The target is a bacterial ester cyclase.

Target sequence: MNPIELVRALHEIWNGGDVFSIDAVYAEDFVAHWPASSEVPERRGLEGVRFGVRRIRTAFPDWHERIEDVFSSGDRVASRYISSGTHQGEFWGLAPTGRRIEIQEMSIYRIANGRVAEQWCMFDELARLQQIGVSDTDLQRFARRGEF

Starting binder sequence: MKEGDYTRFNFLLPLPSGSGRLYLAIPYPFPATGKAKVILYSPEGESREYEVSYKAKDMDELYETMLKEAKKLLPRFIEEIQ

In silico complex, binder last:
């Protein structure tokens, strides 16, 4: 698969598709860099990917990533996508609320040896927490306090 | 990956005065048994640091164990910040 095809396959894995295996798309030494304010900011290796997919689909069984833009340059692929789902399982230690979330995400992927080797992702986790019903007061206190 | 190679989790945990936040970090790769640094924050800005022992064979078990242990700390944290 070319770099863009690899990233499209990656999104299908996260969308719950069974056509592509994690081992065939991701490098064994894969590293993900997510925002420090996310539930689990760092993920590593194939185990880290499997864990991430299970976590997100546990919290949002209908999790979906709709690609808005994708393009490549050299060993990099950029993807801008809309993530959505219904809060039906535990997330951030919170019991399910039944609320729907929808946020924009952007990632840059590094491709090496025909696999996705590294990901840098940006998304607004505070907006997602607000959408599932975390109070504005709690969100403001967390944004002003502690290291993320 | 560089310095501070850690597995990190963030949880929101209920407190009498609102929702508290938990931050934890465990070395990466993590041993099957070990200790994690846990920092709990209150809505009012109080914080306490704890050391928590864990046993986990993979990331799923680590997540579940750390969430469980974090919830056990809440009564102690509440008492300590009064």
């Amino acid at each position: 698969m070319n770099p863009i095809e690899l990233v499209r396959a990656l999104h299908e894995i996260w969308n719950g598709g069974d056509v592509f295996s994690i081992d065939a798309v991701y490098a064994e030494d894969f590293v993900a860099h997510w925002p420090a304010s996310s539930e689990v900011p760092e993920r590593r290796g194939l185990e880290g990917v499997r864990f991430g997919v299970r976590r997100i689909r546990t919290a949002f069984p209908d999790w979906h990533e709709r690609i808005e833009d994708v393009f490549s340059s050299g060993d990099r692929v950029a993807s801008r996508y809309i993530s959505s789902g219904t809060h039906q399982g535990e997330f951030w230690g919170l019991a399910p609320t039944g609320r729907r979330i929808e946020i924009q995400e952007m990632s840059i992927y590094r491709i090496a040896n025909g696999r996705v080797a590294e990901q840098w992702c940006m998304f607004d986790e505070l907006a997602r927490l607000q959408q599932i019903g975390v109070s504005d007061t709690d969100l403001q206190r967390f944004a002003r306090r502690g290291e993320f | 990956m560089k310095e501070g190679d850690y597995t990190r989790f963030n949880f929101l945990l209920p407190l009498p005065s609102g929702s508290g936040r938990l931050y934890l970090a465990i070395p990466y790769p993590f041993p099957a048994t070990g200790k994690a640094k846990v920092i709990l924050y209150s809505p009012e800005g109080e914080s306490r640091e704890y050391e928590v022992s864990y046993k986990a064979k993979d990331m799923d078990e680590l997540y579940e164990t750390m969430l469980k242990e974090a919830k056990k700390l809440l009564p102690r944290f509440i008492e300590e910040i009064q």

The structures and binding effects described here all come from computation, and none has been measured.

## Candidate 1

Problem: How does the starting minibinder take Y6W/D60E/Y63F, in a loop and the helix?

Solution: Predicted affinity decreases sharply, and no reliable pose emerges. D60 had a salt bridge with target R54, and Y63 hydrogen-bonded to target E39, R55 and E90, while Y6 hardly reached the target. Losing the Y63 hydroxyl could matter, but the mutations cannot be separated.

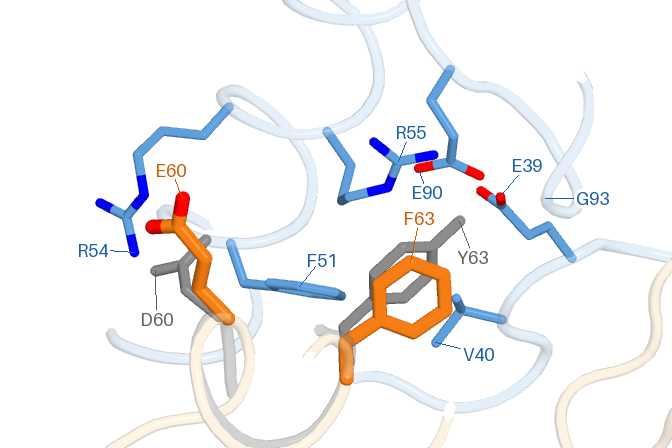
Y63F and D60E overlaid on the earlier pose near target E39, R54, R55 and E90, with old side chains gray, new ones orange and target residues blue. Each close-up shows one of several predicted models, with close polar atoms joined by dashes; the text follows the consensus of the predictions, so the two can differ.

## Candidate 2

Problem: What does the loop mutation P43Q do?

Solution: Predicted affinity is essentially unchanged. Proline packed against target R141 and hydrogen-bonded to it through the backbone; glutamine only grazes that area. Elsewhere, binder Y23 gains target F148 while binder L12 loses target F142, perhaps an even trade.

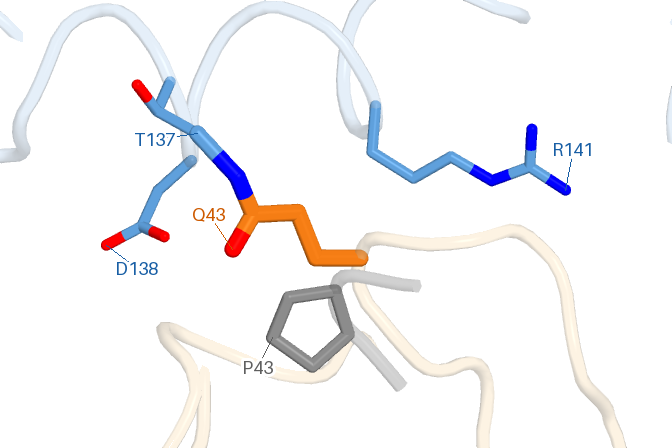
P43Q beside target T137, D138 and R141.

## Candidate 3

Problem: What about F11I/S19T/R21H, in the first strand and following loop?

Solution: The computed effect is about neutral. Isoleucine still packs on target W92, and threonine keeps a hydrogen bond to target D138. Histidine retains target F142 and trades F148 for R145. Similar chemistry seems to preserve the main contacts, and the starting binder remains the working design.

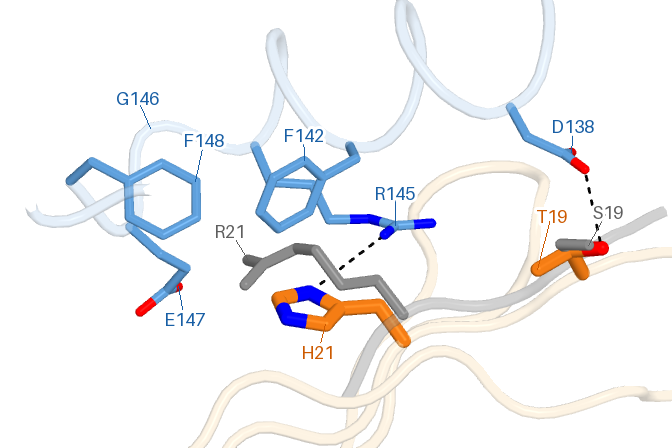
R21H and S19T near target D138, F142, R145 and F148.

## Candidate 4

Problem: How does D60Q fare in the helix?

Solution: It is computed to be strongly unfavorable, leaving no dependable pose. Aspartate lay against target F51 and paired with R54. Neutral glutamine cannot form that salt bridge and is also longer, so charge, reach or both may matter.

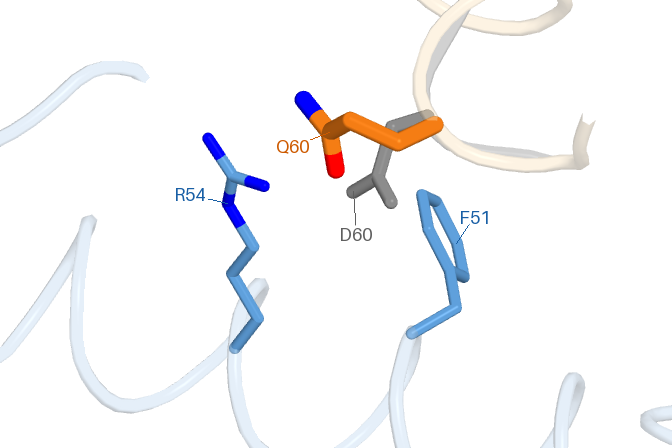
D60Q beside target F51 and R54.

## Candidate 5

Problem: What follows from L12V/D60L/Y63D?

Solution: Predicted affinity is far lower, and the binder cannot be placed with confidence. L12 filled a hydrophobic patch of target W92, L94, L129, V134 and F142, which shorter valine may not span. The helix also gives up its R54 partner and its tyrosine ring. Any of these could be responsible.

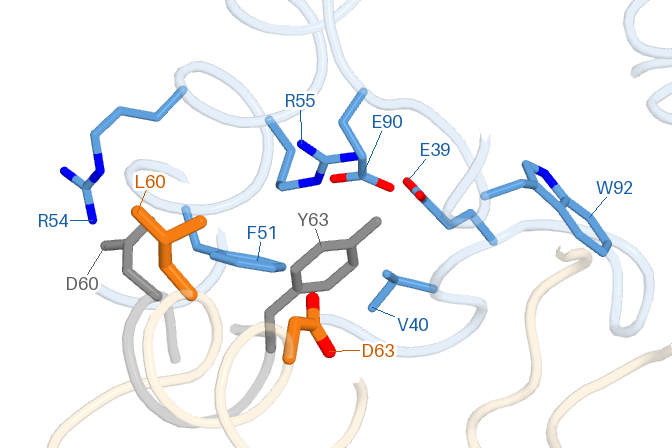
Y63D and D60L overlaid on the earlier pose near target E39, F51, R54 and R55.

## Candidate 6

Problem: Does F9Y/S19D/P43A help or hurt?

Solution: It is expected to hurt badly, with no credible pose. Strand residue F9 packed on target V40 and F51, where an added hydroxyl might fit poorly. S19 hydrogen-bonded to target D138, which aspartate could repel, and P43 rested on target R141. No single cause is isolated.

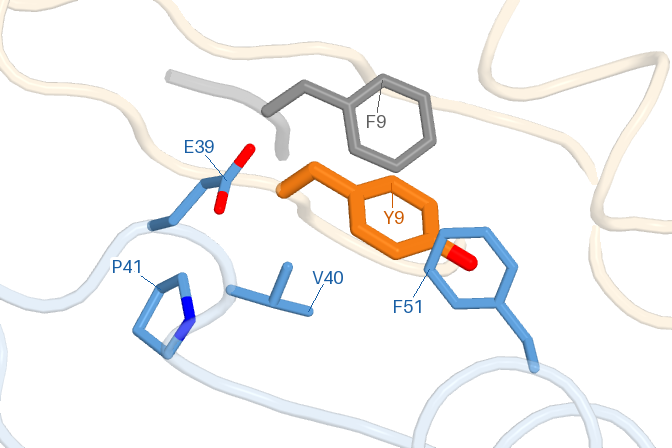
F9Y near target E39, V40, P41 and F51.

## Candidate 7

Problem: What happens with F9M alone?

Solution: Predicted affinity increases greatly, and this becomes the working design. Methionine keeps target V40 but leaves F51. Binder Y6 and R8 gain backbone hydrogen bonds to target R44 and E42, respectively, although some other contacts disappear. A slimmer, flexible hydrophobic side chain may let the strand settle better than a ring does.

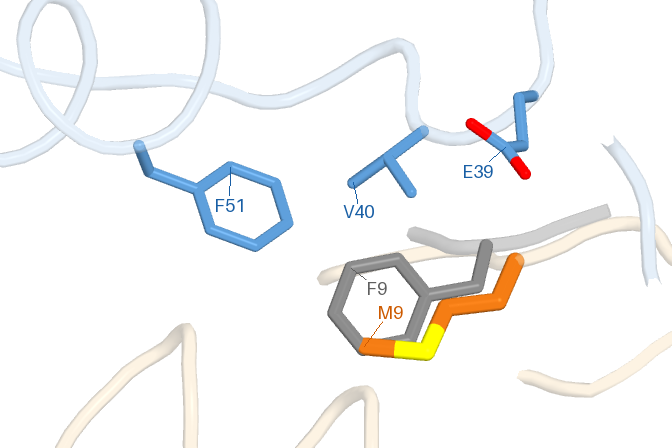
F9M near target E39, V40 and F51.

## Candidate 8

Problem: How does P43Q behave with M9 in place?

Solution: Here it is computed to be highly unfavorable. Proline only brushed target D138 and R141, while glutamine makes a backbone hydrogen bond to R141, so the contacts do not explain the drop. The same mutation was neutral in the starting binder, showing that context matters.

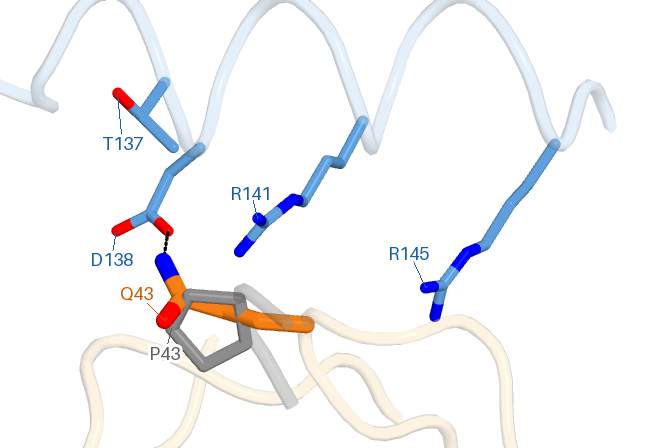
P43Q near target D138, R141 and R145.

## Candidate 9

Problem: What is the effect of P31K, in a binder loop?

Solution: Predicted affinity falls steeply, and the pose becomes uncertain. P31 had no lasting contact with the target. Proline restricts the backbone, so it may hold this loop in a useful shape.

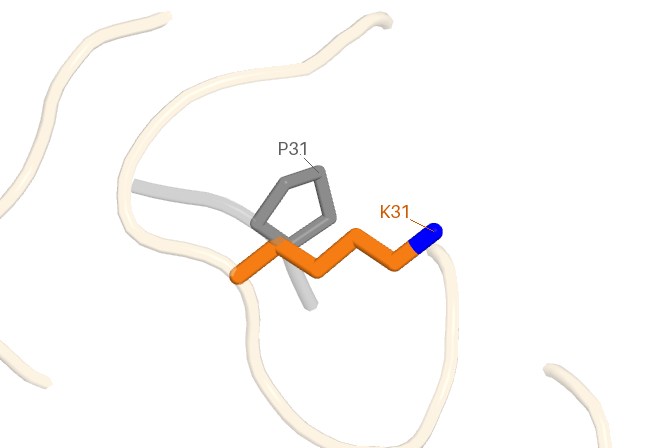
P31K overlaid on the earlier pose, with no target residue close enough to draw.

## Candidate 10

Problem: How does P43Q/E46D/M66I compare with the working design?

Solution: Its predicted affinity is much lower. Q43 engages target D138 and R141, while positions 46 and 66 stay off the interface. Binder Y63 loses its hydrogen bond to target E90, and binder Y6 its bond to target R44. Other bonds form, however, so the cause is unclear.

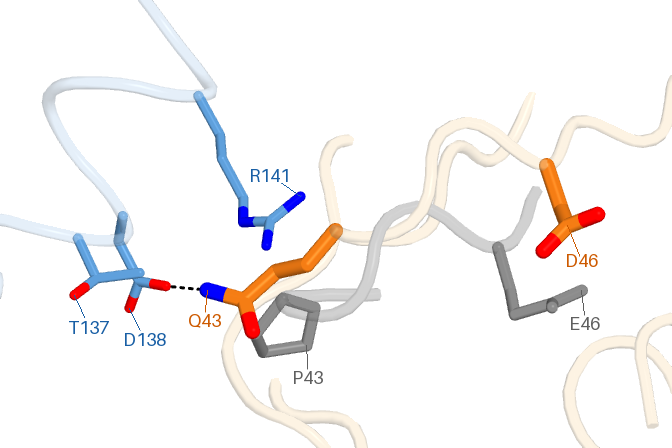
P43Q and E46D, with target T137, D138 and R141.

## Candidate 11

Problem: What comes of P31K/P43Q/K71R?

Solution: The combination is expected to hurt severely, and no trustworthy pose remains. Helix residue K71 had only skimmed target G93. P31K and P43Q were each damaging alone in this working design, so the result says little about arginine.

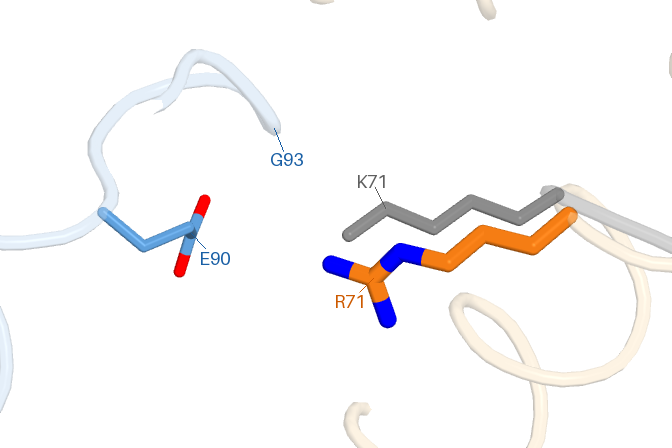
K71R overlaid on the earlier pose near target E90 and G93.

## Candidate 12

Problem: What does T7A do in the first strand?

Solution: Predicted affinity decreases dramatically, without a convincing pose. T7 hydrogen-bonded to target R44. Alanine lacks both the hydroxyl and the branched shape that favors strands, and either loss could matter.

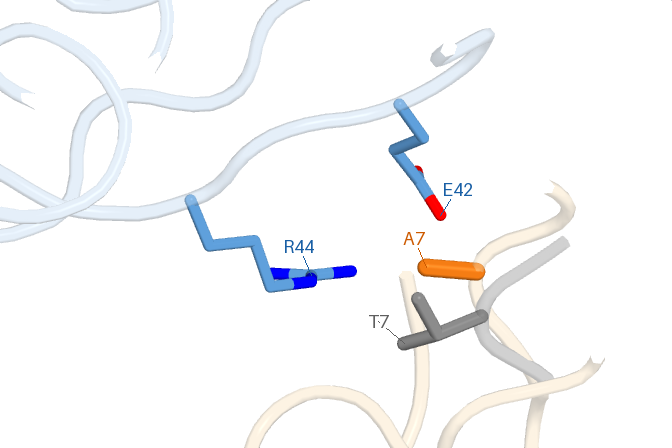
T7A beside target E42 and R44.

## Candidate 13

Problem: How does the binder respond to F11N/R21Y/A25V?

Solution: The set is computed to be very unfavorable, with the binding mode unresolved. F11, R21 and A25 packed on target W92, F142 and F148, respectively. Polar asparagine may suit tryptophan less than the isoleucine tolerated earlier, but the added bulk at 25 or the ring at 21 could also contribute.

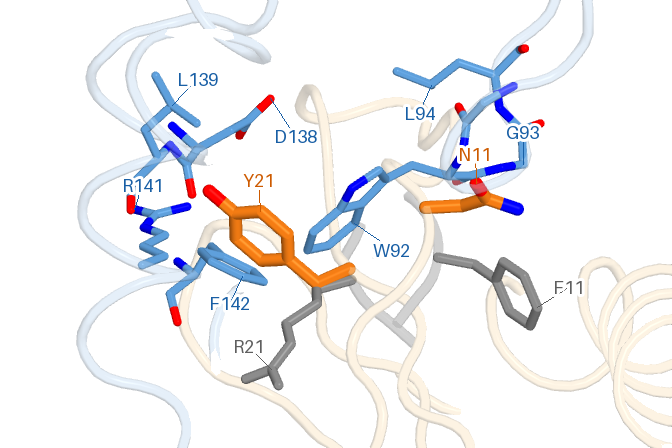
F11N and R21Y overlaid on the earlier pose near target W92, L94 and F142.

## Candidate 14

Problem: Where does R21F/E44G/K71Q leave binding?

Solution: Predicted affinity is lower. F21 extends its packing from target F142 to R145 and F148, but binder A25 loses F148 and binder Y6 loses its bond to target R44. Neither G44 nor Q71 holds a steady contact. The ring may just displace other packing, or glycine may loosen its loop.

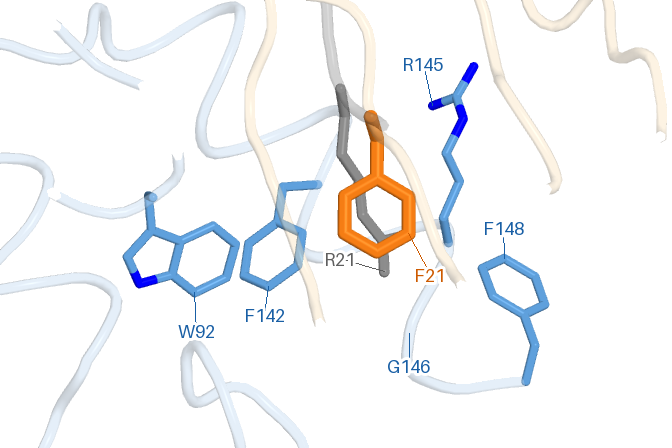
R21F near target F142, R145 and F148.

## Candidate 15

Problem: What results from P27A/P43Q/K71R?

Solution: Predicted affinity is higher, and all three mutations enter the working design. Q43 now hydrogen-bonds to target D138, R141 and R145 and packs on R141 and F142. R71 forms a salt bridge with target E90 and bonds to the G93 backbone. A27 makes no contact, but removing a strand proline might help the binder position these long polar side chains. The credit belongs to the combination.

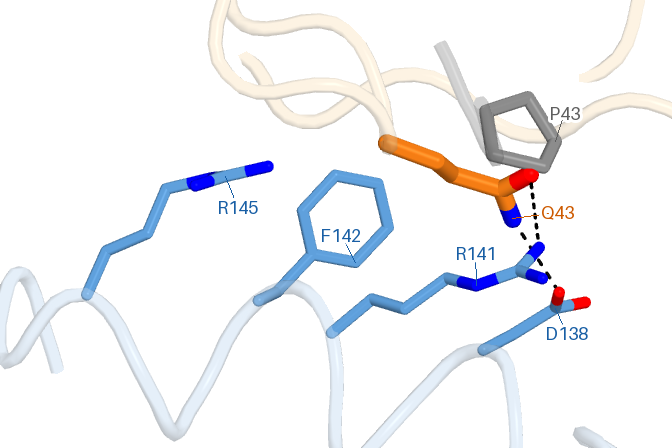
P43Q among target D138, R141, F142 and R145.

## Candidate 16

Problem: What does P14I/E44D/M59A bring?

Solution: It is expected to hurt greatly, yielding no reliable pose. Helix residue M59 packed on target F51, which alanine is probably too short to reach. P14 and E44 only grazed target L94 and R145, though changes to their loops could also be responsible.

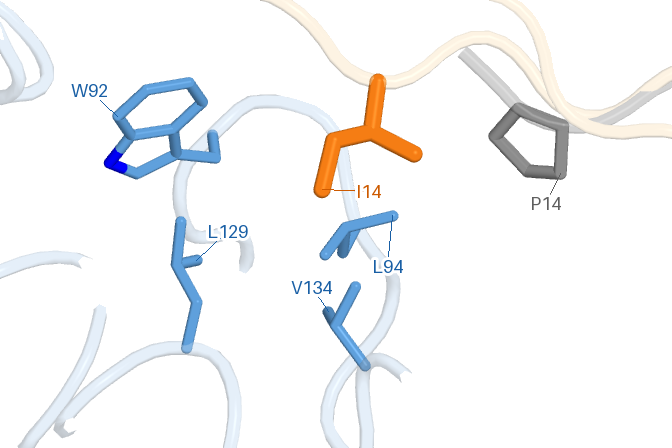
P14I overlaid on the earlier pose near target W92, L94, L129 and V134.

## Candidate 17

Problem: Which way does E3L/R8E/Q43I move the prediction?

Solution: Predicted affinity decreases. I43 keeps the packing but loses the hydrogen bonds to target D138 and R141. E8 still packs on target P41 but drops arginine's bonds to the target backbone at A36 and E147. Position 3 stays out of contact, so the lost polar interactions are a plausible cause.

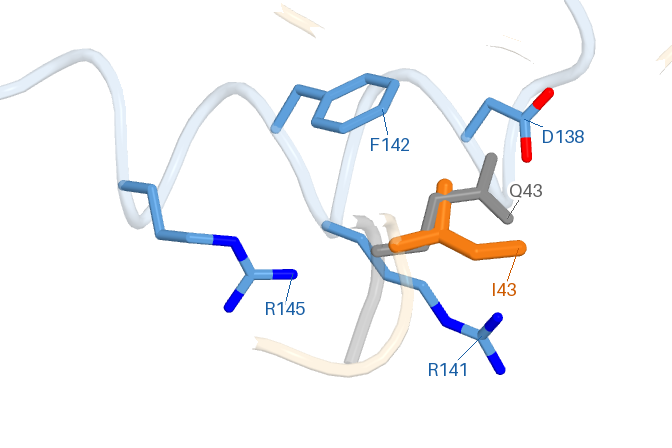
Q43I among target D138, R141, F142 and R145.

## Candidate 18

Problem: What about P29A/M66I/P75V, in the second strand and the helix?

Solution: This set is computed to be favorable and is carried forward. None of these positions steadily touches the target, before or after. Binder Y63 engages target E90 as binder R71 loses its salt bridge there, and binder Y41 packs on target R145. Replacing prolines may regularize the strand and helix, but no mutation is isolated.

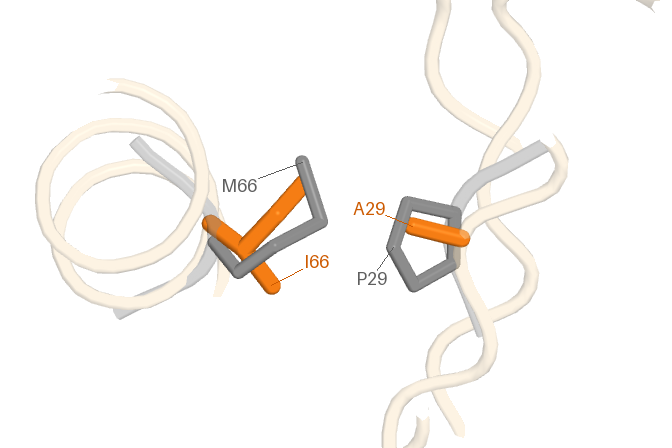
P29A and M66I, with no target residue close enough to draw.

## Candidate 19

Problem: How does R8W/N10M/D58K fare?

Solution: Predicted affinity is far lower, and the binder shifts to a different pose. R8 lay on target P41, and N10 hydrogen-bonded to the target backbone at A36, S38 and E39. Their hydrophobic replacements instead pack around target W120 and M122. D58 sat near like-charged target E47, but K58 makes no steady contact. Losing the strand's polar anchors may explain the move.

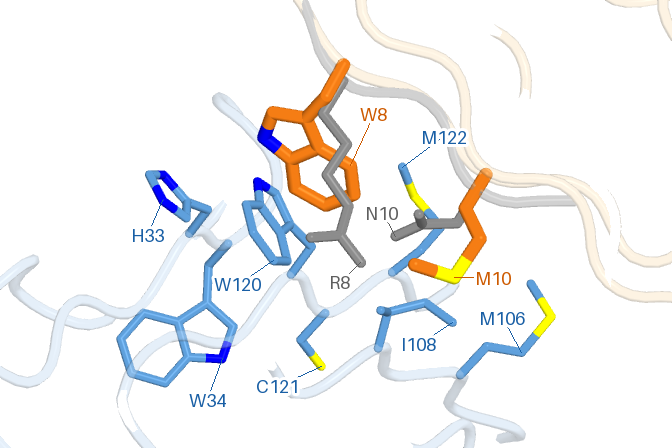
N10M and R8W near target W34, M106, W120 and M122, with the old binder overlaid on the new pose.

## What the target wants

The best design overall is candidate 18, carrying F9M/P27A/P29A/P43Q/M66I/K71R/P75V. Its predicted affinity is far higher than the starting binder's, and its interface is confidently modelled.

Final binder sequence: MKEGDYTRMNFLLPLPSGSGRLYLAIAYAFPATGKAKVILYSQEGESREYEVSYKAKDMDELYETILKEARKLLVRFIEEIQ

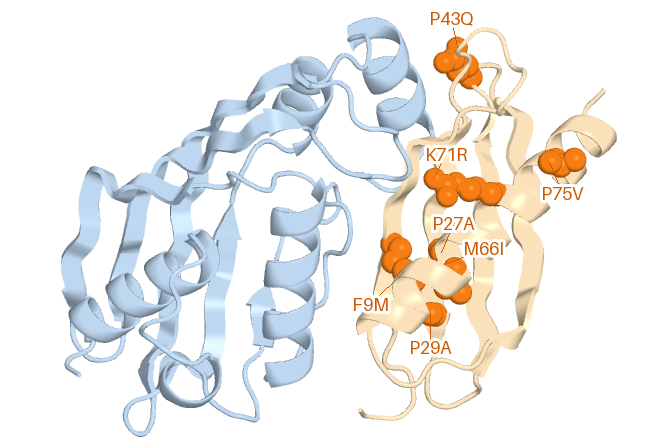
The final complex, with the target pale blue, the binder pale orange and side chains that differ from the start as orange spheres.

The predictions favor a first strand that pairs with the target backbone at E39 and W92. Along it, they favor binder R8 against target P41, flexible methionine at 9 against V40, asparagine at 10 for backbone bonds, a hydrophobic residue at 11 against W92, and leucine at 12 in the neighboring hydrophobic patch.

On the helix, they favor M59 against target F51, a short acid at 60 facing R54, and tyrosine at 63, whose ring and hydroxyl suit the mixed surface of E39, F51, R55 and E90. Binder Q43, bonding to target D138 and R141, and R71, reaching target G93, were favorable only together with P27A.

The predictions argue against T7A, P31K and D60Q, each costly alone, and, less directly, against making both 8 and 10 hydrophobic. Prolines call for individual judgment: sets replacing those at 27, 29 and 75 improved predicted binding, while replacing the loop proline at 31 weakened it.